Side-chain substitutions in a nanobody modelled against YafP

The target, the bacterial putative N-acetyltransferase YafP: MEYRVRHSITDAEDVSMLSRLMHESVHGVADSAYSAEERAAWSPAPRDGEEARERFAGQHVWIAEDDEGPCAFMTLKDDGYLDFAYALPRAAGRGAAGRVYDALEAWARAEGVGTLTSDISLVARPFMEKRGWHVLRKQENVVGEVILINFRMEKNLSAEV

The starting binder, a 118-residue nanobody (VHH): QVQLQESGGGLVQPGGSLRLSCAASGSVASIDIMGWYRQVPGKERELVATIFISGVTKFADSARGRFTISRGNAKNTVYLQMNNLKPEDTAVYYCWSLENPSNLRQTWGQGTQVTVSS

Predicted starting complex, target first:
């Protein structure tokens, strides 16, 4: 699978596109950990306007595109926190996330970011561990009647330089 | 970072009402869900009510019909209106927030005591 990856500082056109991608990703995942009702409560529609801009404000974004357009992205805050990571079902498990992540990490190293951190799902944990991240702690999150497990993880970039 | 500050707790007689407030500060634009949990000593925290950024609300069975949850105009304040209070509603009430479905990052307030007794 061939992916084109681009990097930008989030602007109005990117925000609108990322919001649509997030919405499609939330609703397009079969057998997700979330029910259709839960997905509708979190993302009844793509966010727009000021709300969408505030959500991505000050973040760098890397976007993978295939022949059908944007299909995966990640964002990074200036302090090294990986905030958003989404992939459409057609891109899941096909290397798009790896291409996006590699571009993100290369930029972070070039900019002198010392440590990457994030809160990583159970499903995504192996992807991150293969890339040298380690778990700092397991987290149990009660959302309504569902307990969702994720992990605070980090990768120290300074130790590898 | 998000910080949460509760207020409005206190002592009230059975059948009375209280309004709890929770003010969020810091990275408030990152919050998708806010809500209230409560804890009776010796028991686990239990959900009382949540409000999604969409405006959807959800209530525990013990609160349904007596409590309402609402969000202030600026989206960074959440209210729990508690009516027809009963002795079994006595607990420490904690404000809680969750950032987004990707990171599931949560923050807890310090808690405010609600005591329902004659």
């Amino acid at each position: 699978m061939e992916y084109r990856v681009r990097h930008s500082i989030t602007d109005a056109e990117d925000v609108s596109m990322l919001s649509r991608l997030m919405h499609e990703s939330v609703h397009g995942v079969a057998d997700s950990a979330y029910s259709a009702e839960e997905r509708a409560a979190w993302s009844p529609a793509p966010r727009d306007g000021e709300e969408a801009r505030e959500r991505f404000a000050g973040q760098h974004v890397w976007i993978a595109e295939d022949d059908e357009g944007p299909c995966a992205f990640m964002t990074l805050k200036d302090d090294g926190y990986l905030d958003f990571a989404y992939a459409l079902p057609r891109a899941a498990g096909r290397g798009a996330a790896g291409r996006v992540y590699d571009a993100l990490e290369a930029w972070a190293r070039a900019e002198g970011v010392g440590t990457l951190t994030s809160d990583i799902s159970l499903v995504a944990r192996p992807f991150m561990e293969k890339r040298g991240w380690h778990v700092l702690r397991k987290q149990e999150n009660v959302v309504g009647e569902v307990i969702l497990i994720n992990f605070r993880m980090e990768k120290n970039l300074s130790a590898e330089v | 970072q998000v910080q949460l500050q509760e207020s409005g707790g206190g002592l009230v007689q059975p059948g009375g009402s209280l309004r709890l407030s929770c003010a969020a500060s810091g990275s408030v634009a990152s919050i998708d869900i806010m809500g209230w949990y409560r804890q009776v000593p010796g028991k686990e925290r239990e959900l009382v009510a949540t409000i999604f950024i969409s405006g959807v609300t959800k209530f525990a069975d013990s609160a349904r019909g007596r409590f309402t949850i609402s969000r202030g105009n600026a989206k960074n304040t959440v209210y729990l209106q508690m009516n027809n209070l009963k002795p079994e509603d006595t607990a420490v009430y904690y404000c809680w927030s969750l950032e987004n479905p990707s990171n599931l990052r949560q923050t807890w307030g310090q808690g405010t005591q609600v005591t329902v007794s004659s």

The site had a largely helical side, with target Ala41, Trp42 and Arg55 and the loop residue Arg47, and a side built mostly from strands, including Asp83, Phe84, Tyr86, Asn141 to Val143, Leu148 and Asn150. The nanobody's CDR1 and CDR2 loops met the helical side, its framework lay against target Val142 and Gly144, and CDR3 reached across both. Numbering is sequential along each chain and follows no antibody scheme. All structures here were computed, and the changes in binding are estimates that no experiment has tested.

The starting nanobody served as the reference for the first design, which combined p.Ser30Tyr in CDR1 with p.Asn103Gln in CDR3. Ser30 had only grazed target Arg55, whereas Asn103 had hydrogen-bonded to target Tyr81 and Asp83 and, through its backbone, to Asn150. The design was predicted to bind worse, and its pose was too uncertain to assign contacts. Glutamine's extra methylene may have carried the amide past its partners, though the bulky tyrosine could also have contributed.

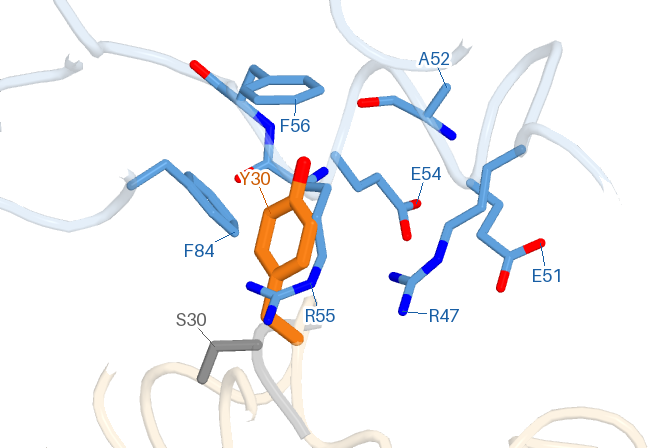
Binder p.Ser30Tyr near target Glu54 and Arg55, with the old side chain gray, the new one orange and target residues blue. These views use one predicted model apiece and draw its polar contacts as dashes; the discussion ignores those that don't recur across predictions.

The next design paired p.Ile33Leu with p.Asn103Trp, changing a CDR1 residue that rested on target Trp42 along with the same hydrogen-bonding asparagine. Predicted binding was much weaker, and no reliable pose emerged. An indole is far larger than an amide and cannot reproduce its donor and acceptor pattern, so it probably suited the polar groups of target Tyr81 and Asp83 poorly. The leucine's share could not be separated.

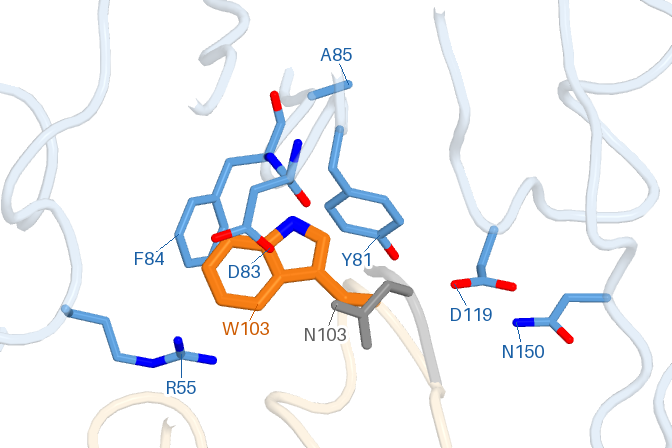
Binder p.Asn103Trp with target Tyr81, Asp83 and Asn150.

In CDR3, p.Asn103Gly was then combined with p.Arg105Tyr. Asn103 had supplied hydrogen bonds, while Arg105 had sat near target Arg152, a potentially repulsive pairing. This was predicted to impair binding severely, and the nanobody could not be placed with confidence. Any relief from removing the positive charge was perhaps outweighed by losing the amide and loosening the loop with glycine.

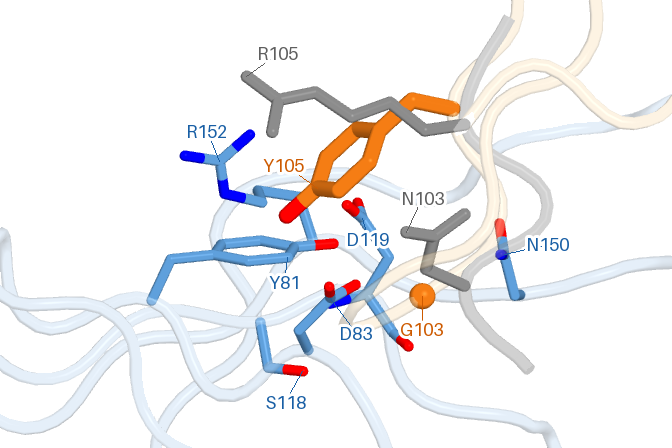
Binder p.Asn103Gly and p.Arg105Tyr with target Tyr81, Asp83 and Arg152.

Another design carried p.Ile33Leu and p.Arg105Leu, reshaping the side chain on target Trp42 and removing the charge beside target Arg152. It was predicted to bind far worse, with no dependable contacts to inspect. Asn103 was intact here, so removing an apparent repulsion was evidently no guarantee of improvement. The arginine may have been useful in these polar surroundings, or leucine's branching may have fitted badly at position 33.

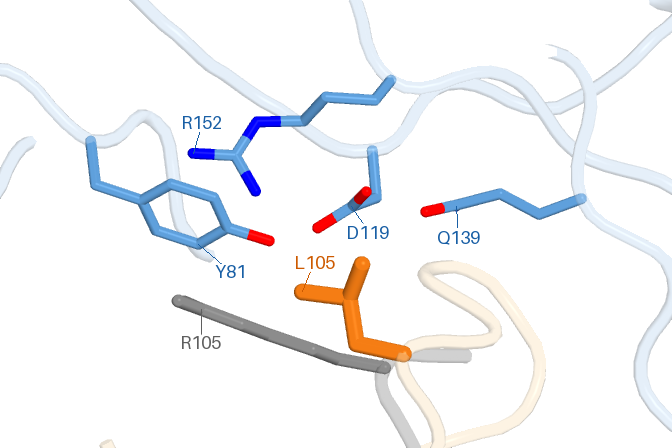
Binder p.Arg105Leu with target Tyr81, Asp119, Gln139 and Arg152.

The substitutions p.Ala29Ser and p.Asp32Asn both fell in CDR1. Ala29 had lain against target Glu54, and Asp32 had formed salt bridges with target Arg47 and Arg55. Predicted binding was weaker, leaving the starting nanobody as the reference. The pose was uncertain. Asparagine keeps aspartate's bulk without the charge that paired it with the arginines, which may have been a poor trade, but the serine was not ruled out.

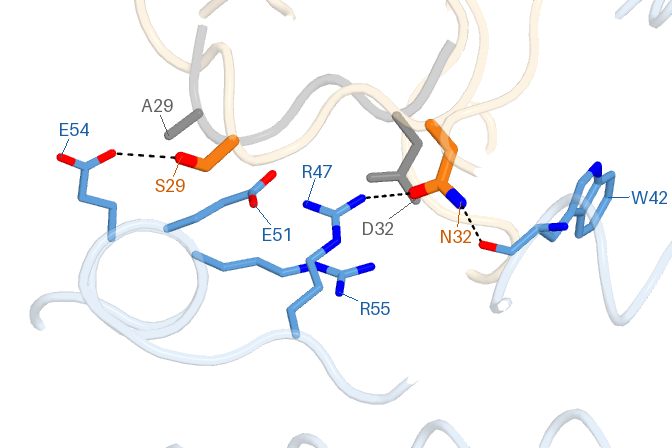
Binder p.Ala29Ser and p.Asp32Asn with target Arg47, Glu54 and Arg55.

Next came p.Val56Thr in CDR2 and p.Pro101Phe in CDR3. Val56 had touched target Ala41, and Pro101 had rested on target Trp42. The pair was predicted to improve binding, and this design became the reference. Thr56 made no persistent contact, but Phe101 nestled among target Met22, Arg47, Ala52, Arg55, Phe56 and Phe84. These offer an aromatic ring a largely nonpolar pocket, counting the aliphatic stems of the arginines. Filling it was the likeliest source of the gain, although neither substitution was tried alone.

The pose also shifted. Binder Ile33 left target Trp42, and binder Tyr37 lost its packing and hydrogen bond to target Val142. Meanwhile binder Phe52 reached target Gly144, binder Lys58 formed a salt bridge with target Glu145, and binder Asp32 came near the like charge of target Glu51.

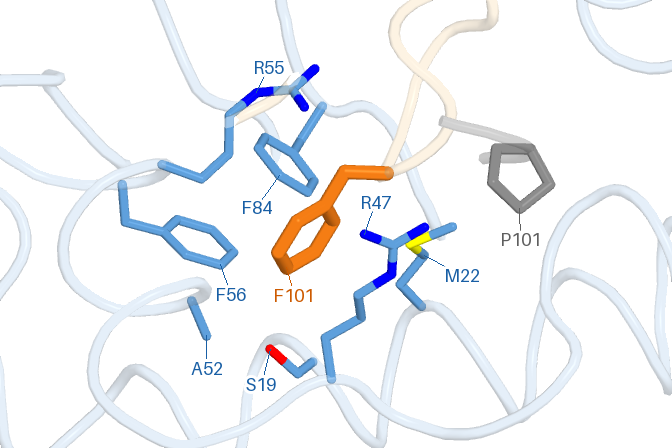
Binder p.Pro101Phe with target Met22, Arg47, Ala52, Arg55, Phe56 and Phe84.

On that background, p.Phe52Ala and p.Ser54Gly trimmed CDR2. Phe52 had lain against target Val143 and Gly144, while Ser54 had no lasting contact in the shifted pose. The design was predicted to bind better, and both substitutions were carried into the new reference. Neither new residue held a steady contact. Elsewhere, binder Lys58 gained packing against target Val142, and binder Asn103 lost a hydrogen bond to the backbone of target Asp119. These contacts did not readily explain the gain, though a slimmer CDR2 may have sat more easily against the target.

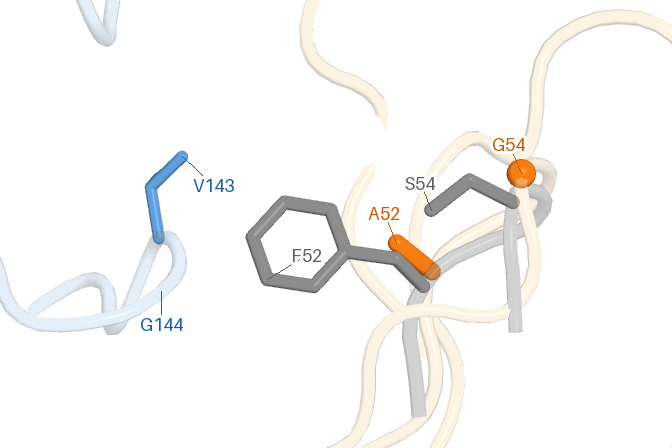
Binder p.Phe52Ala and p.Ser54Gly with target Val143 and Gly144.

The following design joined p.Ala29Ser to p.Ile53Ser. Ala29 had only brushed target Glu54, and Ile53 in CDR2 had no regular partner on the target. Predicted binding was essentially unchanged, and the reference was kept. Ser29 brushed the same glutamate and Ser53 stayed unengaged, so both probably lay too far out to matter much. This hinted that p.Asp32Asn had been behind the earlier CDR1 loss, although the pose had since changed.

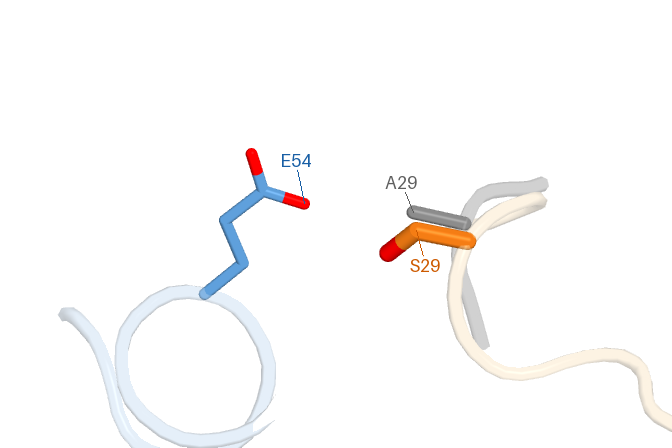
Binder p.Ala29Ser beside target Glu54.

Then p.Asp32His was tried with p.Asn103Trp. In the reference, Asp32 formed a salt bridge with target Arg47 while lying near Glu51. Asn103 hydrogen-bonded to target Tyr81 and Ser118 and to the backbone of Leu82 and Asp83, and it packed against Asp119. Predicted binding was much weaker, with no trustworthy pose. Tryptophan probably could not fit that close polar network, and histidine would not have preserved the salt bridge.

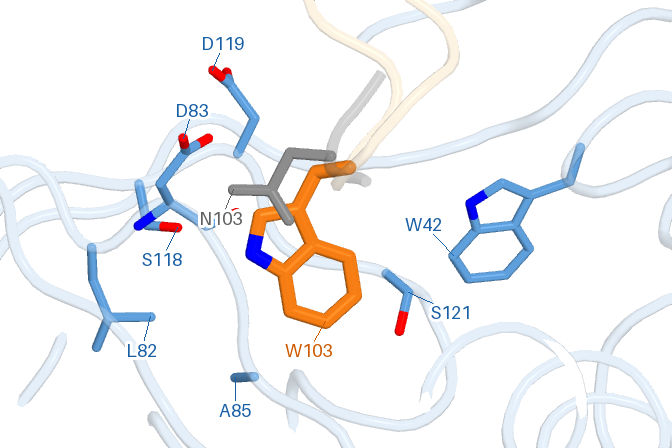
Binder p.Asn103Trp with target Leu82, Asp83, Ser118 and Asp119.

A further design made p.Leu98Ile and p.Asn103Pro in CDR3. Leu98 had leaned on target Asn141, and Asn103 had held the network just described. The design was predicted to bind far worse, and its contacts could not be resolved. Proline has no polar side chain, lacks a backbone NH and restricts the loop's shape, any of which could have mattered. Isoleucine's branching near the backbone may have added strain.

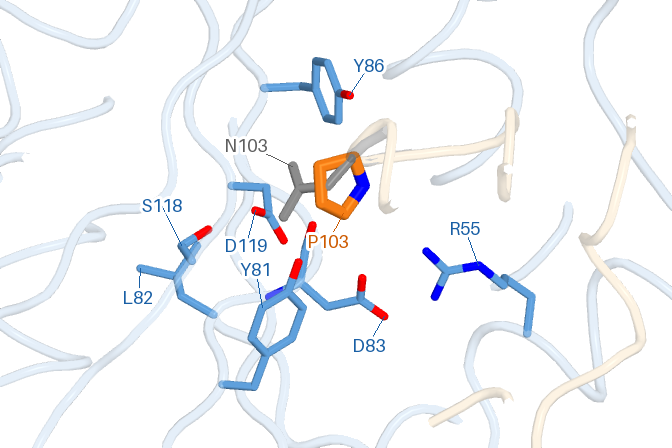
Binder p.Asn103Pro with target Tyr81, Leu82, Asp83 and Ser118.

The pair p.Ala29Tyr and p.Gln106Thr enlarged one side chain and shortened another. Ala29 had made glancing contact with target Glu54. Gln106 in CDR3 had packed against and hydrogen-bonded to target Asn141, and had also bonded to the backbone of Glu140. The substitutions were predicted to impair binding greatly, leaving no convincing pose. Threonine was plausibly too short to reach that strand, although tyrosine might have crowded a position where serine had been tolerated.

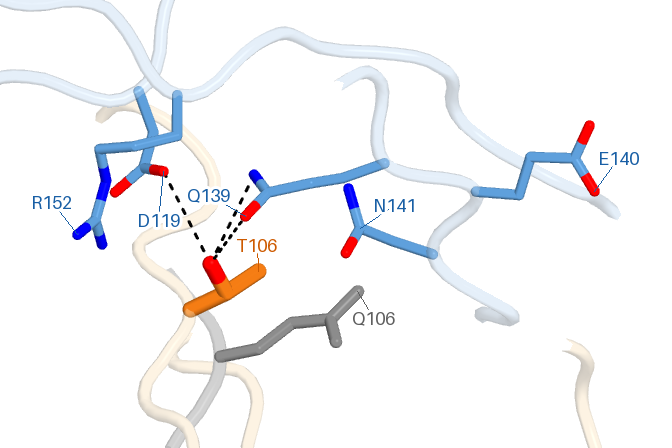
Binder p.Gln106Thr with target Gln139, Glu140 and Asn141.

In the next design, p.Gly54Ser restored the original CDR2 serine and p.Phe101Ile exchanged the ring for a branched chain. Gly54 had no stable contact, whereas Phe101 was enclosed by target Arg47, Glu51, Ala52, Arg55, Phe56 and Phe84. Predicted binding fell sharply, and the placement became unreliable. Hydrophobicity alone may not have satisfied a pocket suited to the reach and flat face of phenylalanine, though losing the glycine could also have cost something.

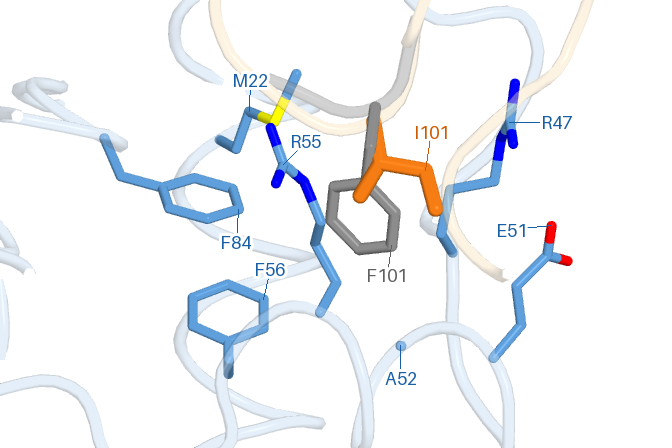
Binder p.Phe101Ile with target Arg47, Ala52, Arg55, Phe56 and Phe84.

The substitutions p.Asp32Ile and p.Asn103Thr replaced the partner of target Arg47 and the amide bonded to target Tyr81 and Ser118. This design was predicted to bind much worse and gave no interpretable pose. Threonine is polar, but its short, branched side chain probably could not span the same partners as asparagine. Isoleucine also put nonpolar bulk at a position flanked by target charges.

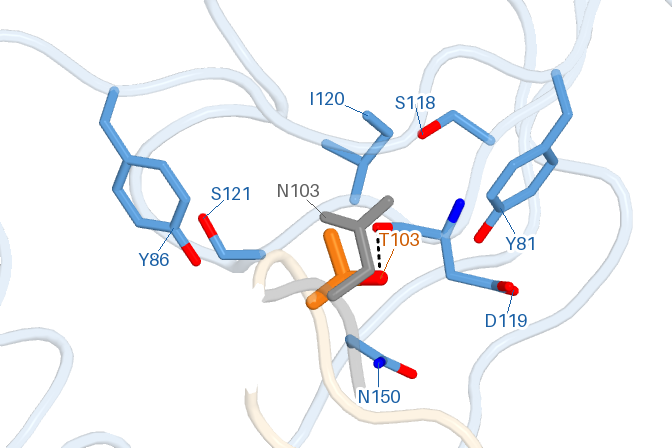
Binder p.Asn103Thr with target Tyr81, Ser118 and Asp119.

With p.Leu98Arg and p.Asn103Arg, positive charges replaced the leucine on target Asn141 and the asparagine beside target Tyr81 and Asp83. Predicted binding was far weaker, so the reference again stood. No firm pose was found. Despite the nearby target acids Asp83 and Asp119, arginine was probably too long for position 103, and its separate effect at position 98 remained unknown.

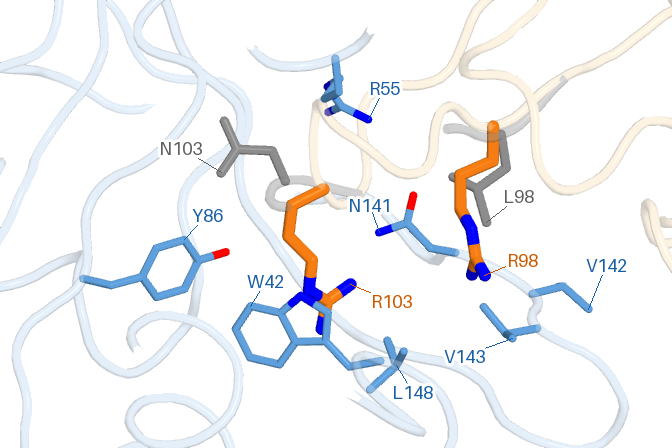
Binder p.Leu98Arg and p.Asn103Arg with target Trp42, Arg55, Tyr86 and Asn141.

In CDR1, p.Asp32Gly and p.Ile33Ala shrank adjacent residues. Asp32 had lain between the opposite charge of target Arg47 and the like charge of Glu51, and Ile33 had packed against target Val143. The design was predicted to bind better and became the reference. Gly32 just grazed target Val143, and Ala33 lightly touched target Val142 and Val143.

Around them, binder Ala29 settled on target Glu51, binder Ser30 hydrogen-bonded to target Arg55, and framework Leu47 met target Val142. Binder Lys58 left that valine, and the hydrogen bonds from the backbone of binder Asn100 to target Arg47 and from binder Ser102 to target Tyr86 were lost. The salt bridge was therefore dispensable in this setting. Removing bulk along with the charge, which asparagine, histidine and isoleucine had not done, may have let CDR1 reseat while easing repulsion from target Glu51.

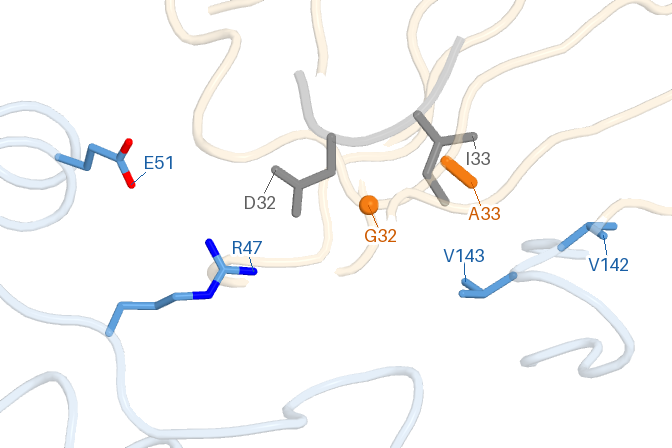
Binder p.Asp32Gly and p.Ile33Ala with target Arg47, Glu51, Val142 and Val143.

That design was the best overall, carrying p.Asp32Gly, p.Ile33Ala, p.Phe52Ala, p.Ser54Gly, p.Val56Thr and p.Pro101Phe. It was predicted to bind far better than the starting nanobody, and its interface was modelled with confidence.

Its sequence: QVQLQESGGGLVQPGGSLRLSCAASGSVASIGAMGWYRQVPGKERELVATIAIGGTTKFADSARGRFTISRGNAKNTVYLQMNNLKPEDTAVYYCWSLENFSNLRQTWGQGTQVTVSS

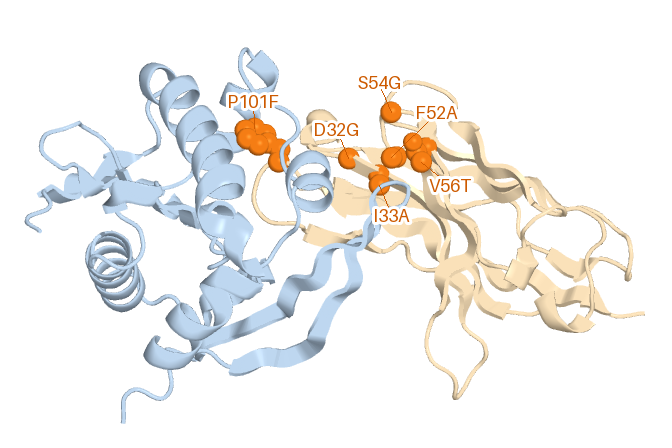
The whole final complex, with the target pale blue, the binder pale orange and side chains that differ from the start as orange spheres.

Against this target, the predictions favored an interface carried by CDR3. They preferred phenylalanine at binder position 101, in the pocket lined by target Met22, Phe56 and Phe84, and asparagine at 103, bonded to target Tyr81, Ser118 and the nearby backbone. Every design replacing that asparagine had weaker predicted binding, though each carried a second substitution. Binder Gln106 appeared worth keeping for its reach to target Glu140 and Asn141, as did binder Leu98 for its packing. Binder Asn100, Ser102 and Leu104 engaged target Trp42, and binder Glu99 paired with target Arg55, but these were never varied.

Around that core, the predictions favored glycine or alanine at binder positions 32, 33, 52 and 54, with CDR2 and the framework lying against target Val142 to Gly144. They argued against designs that traded the ring at 101 for isoleucine, resized the amides at 103 or 106, or replaced binder Arg105, despite its like-charged neighbor on the target.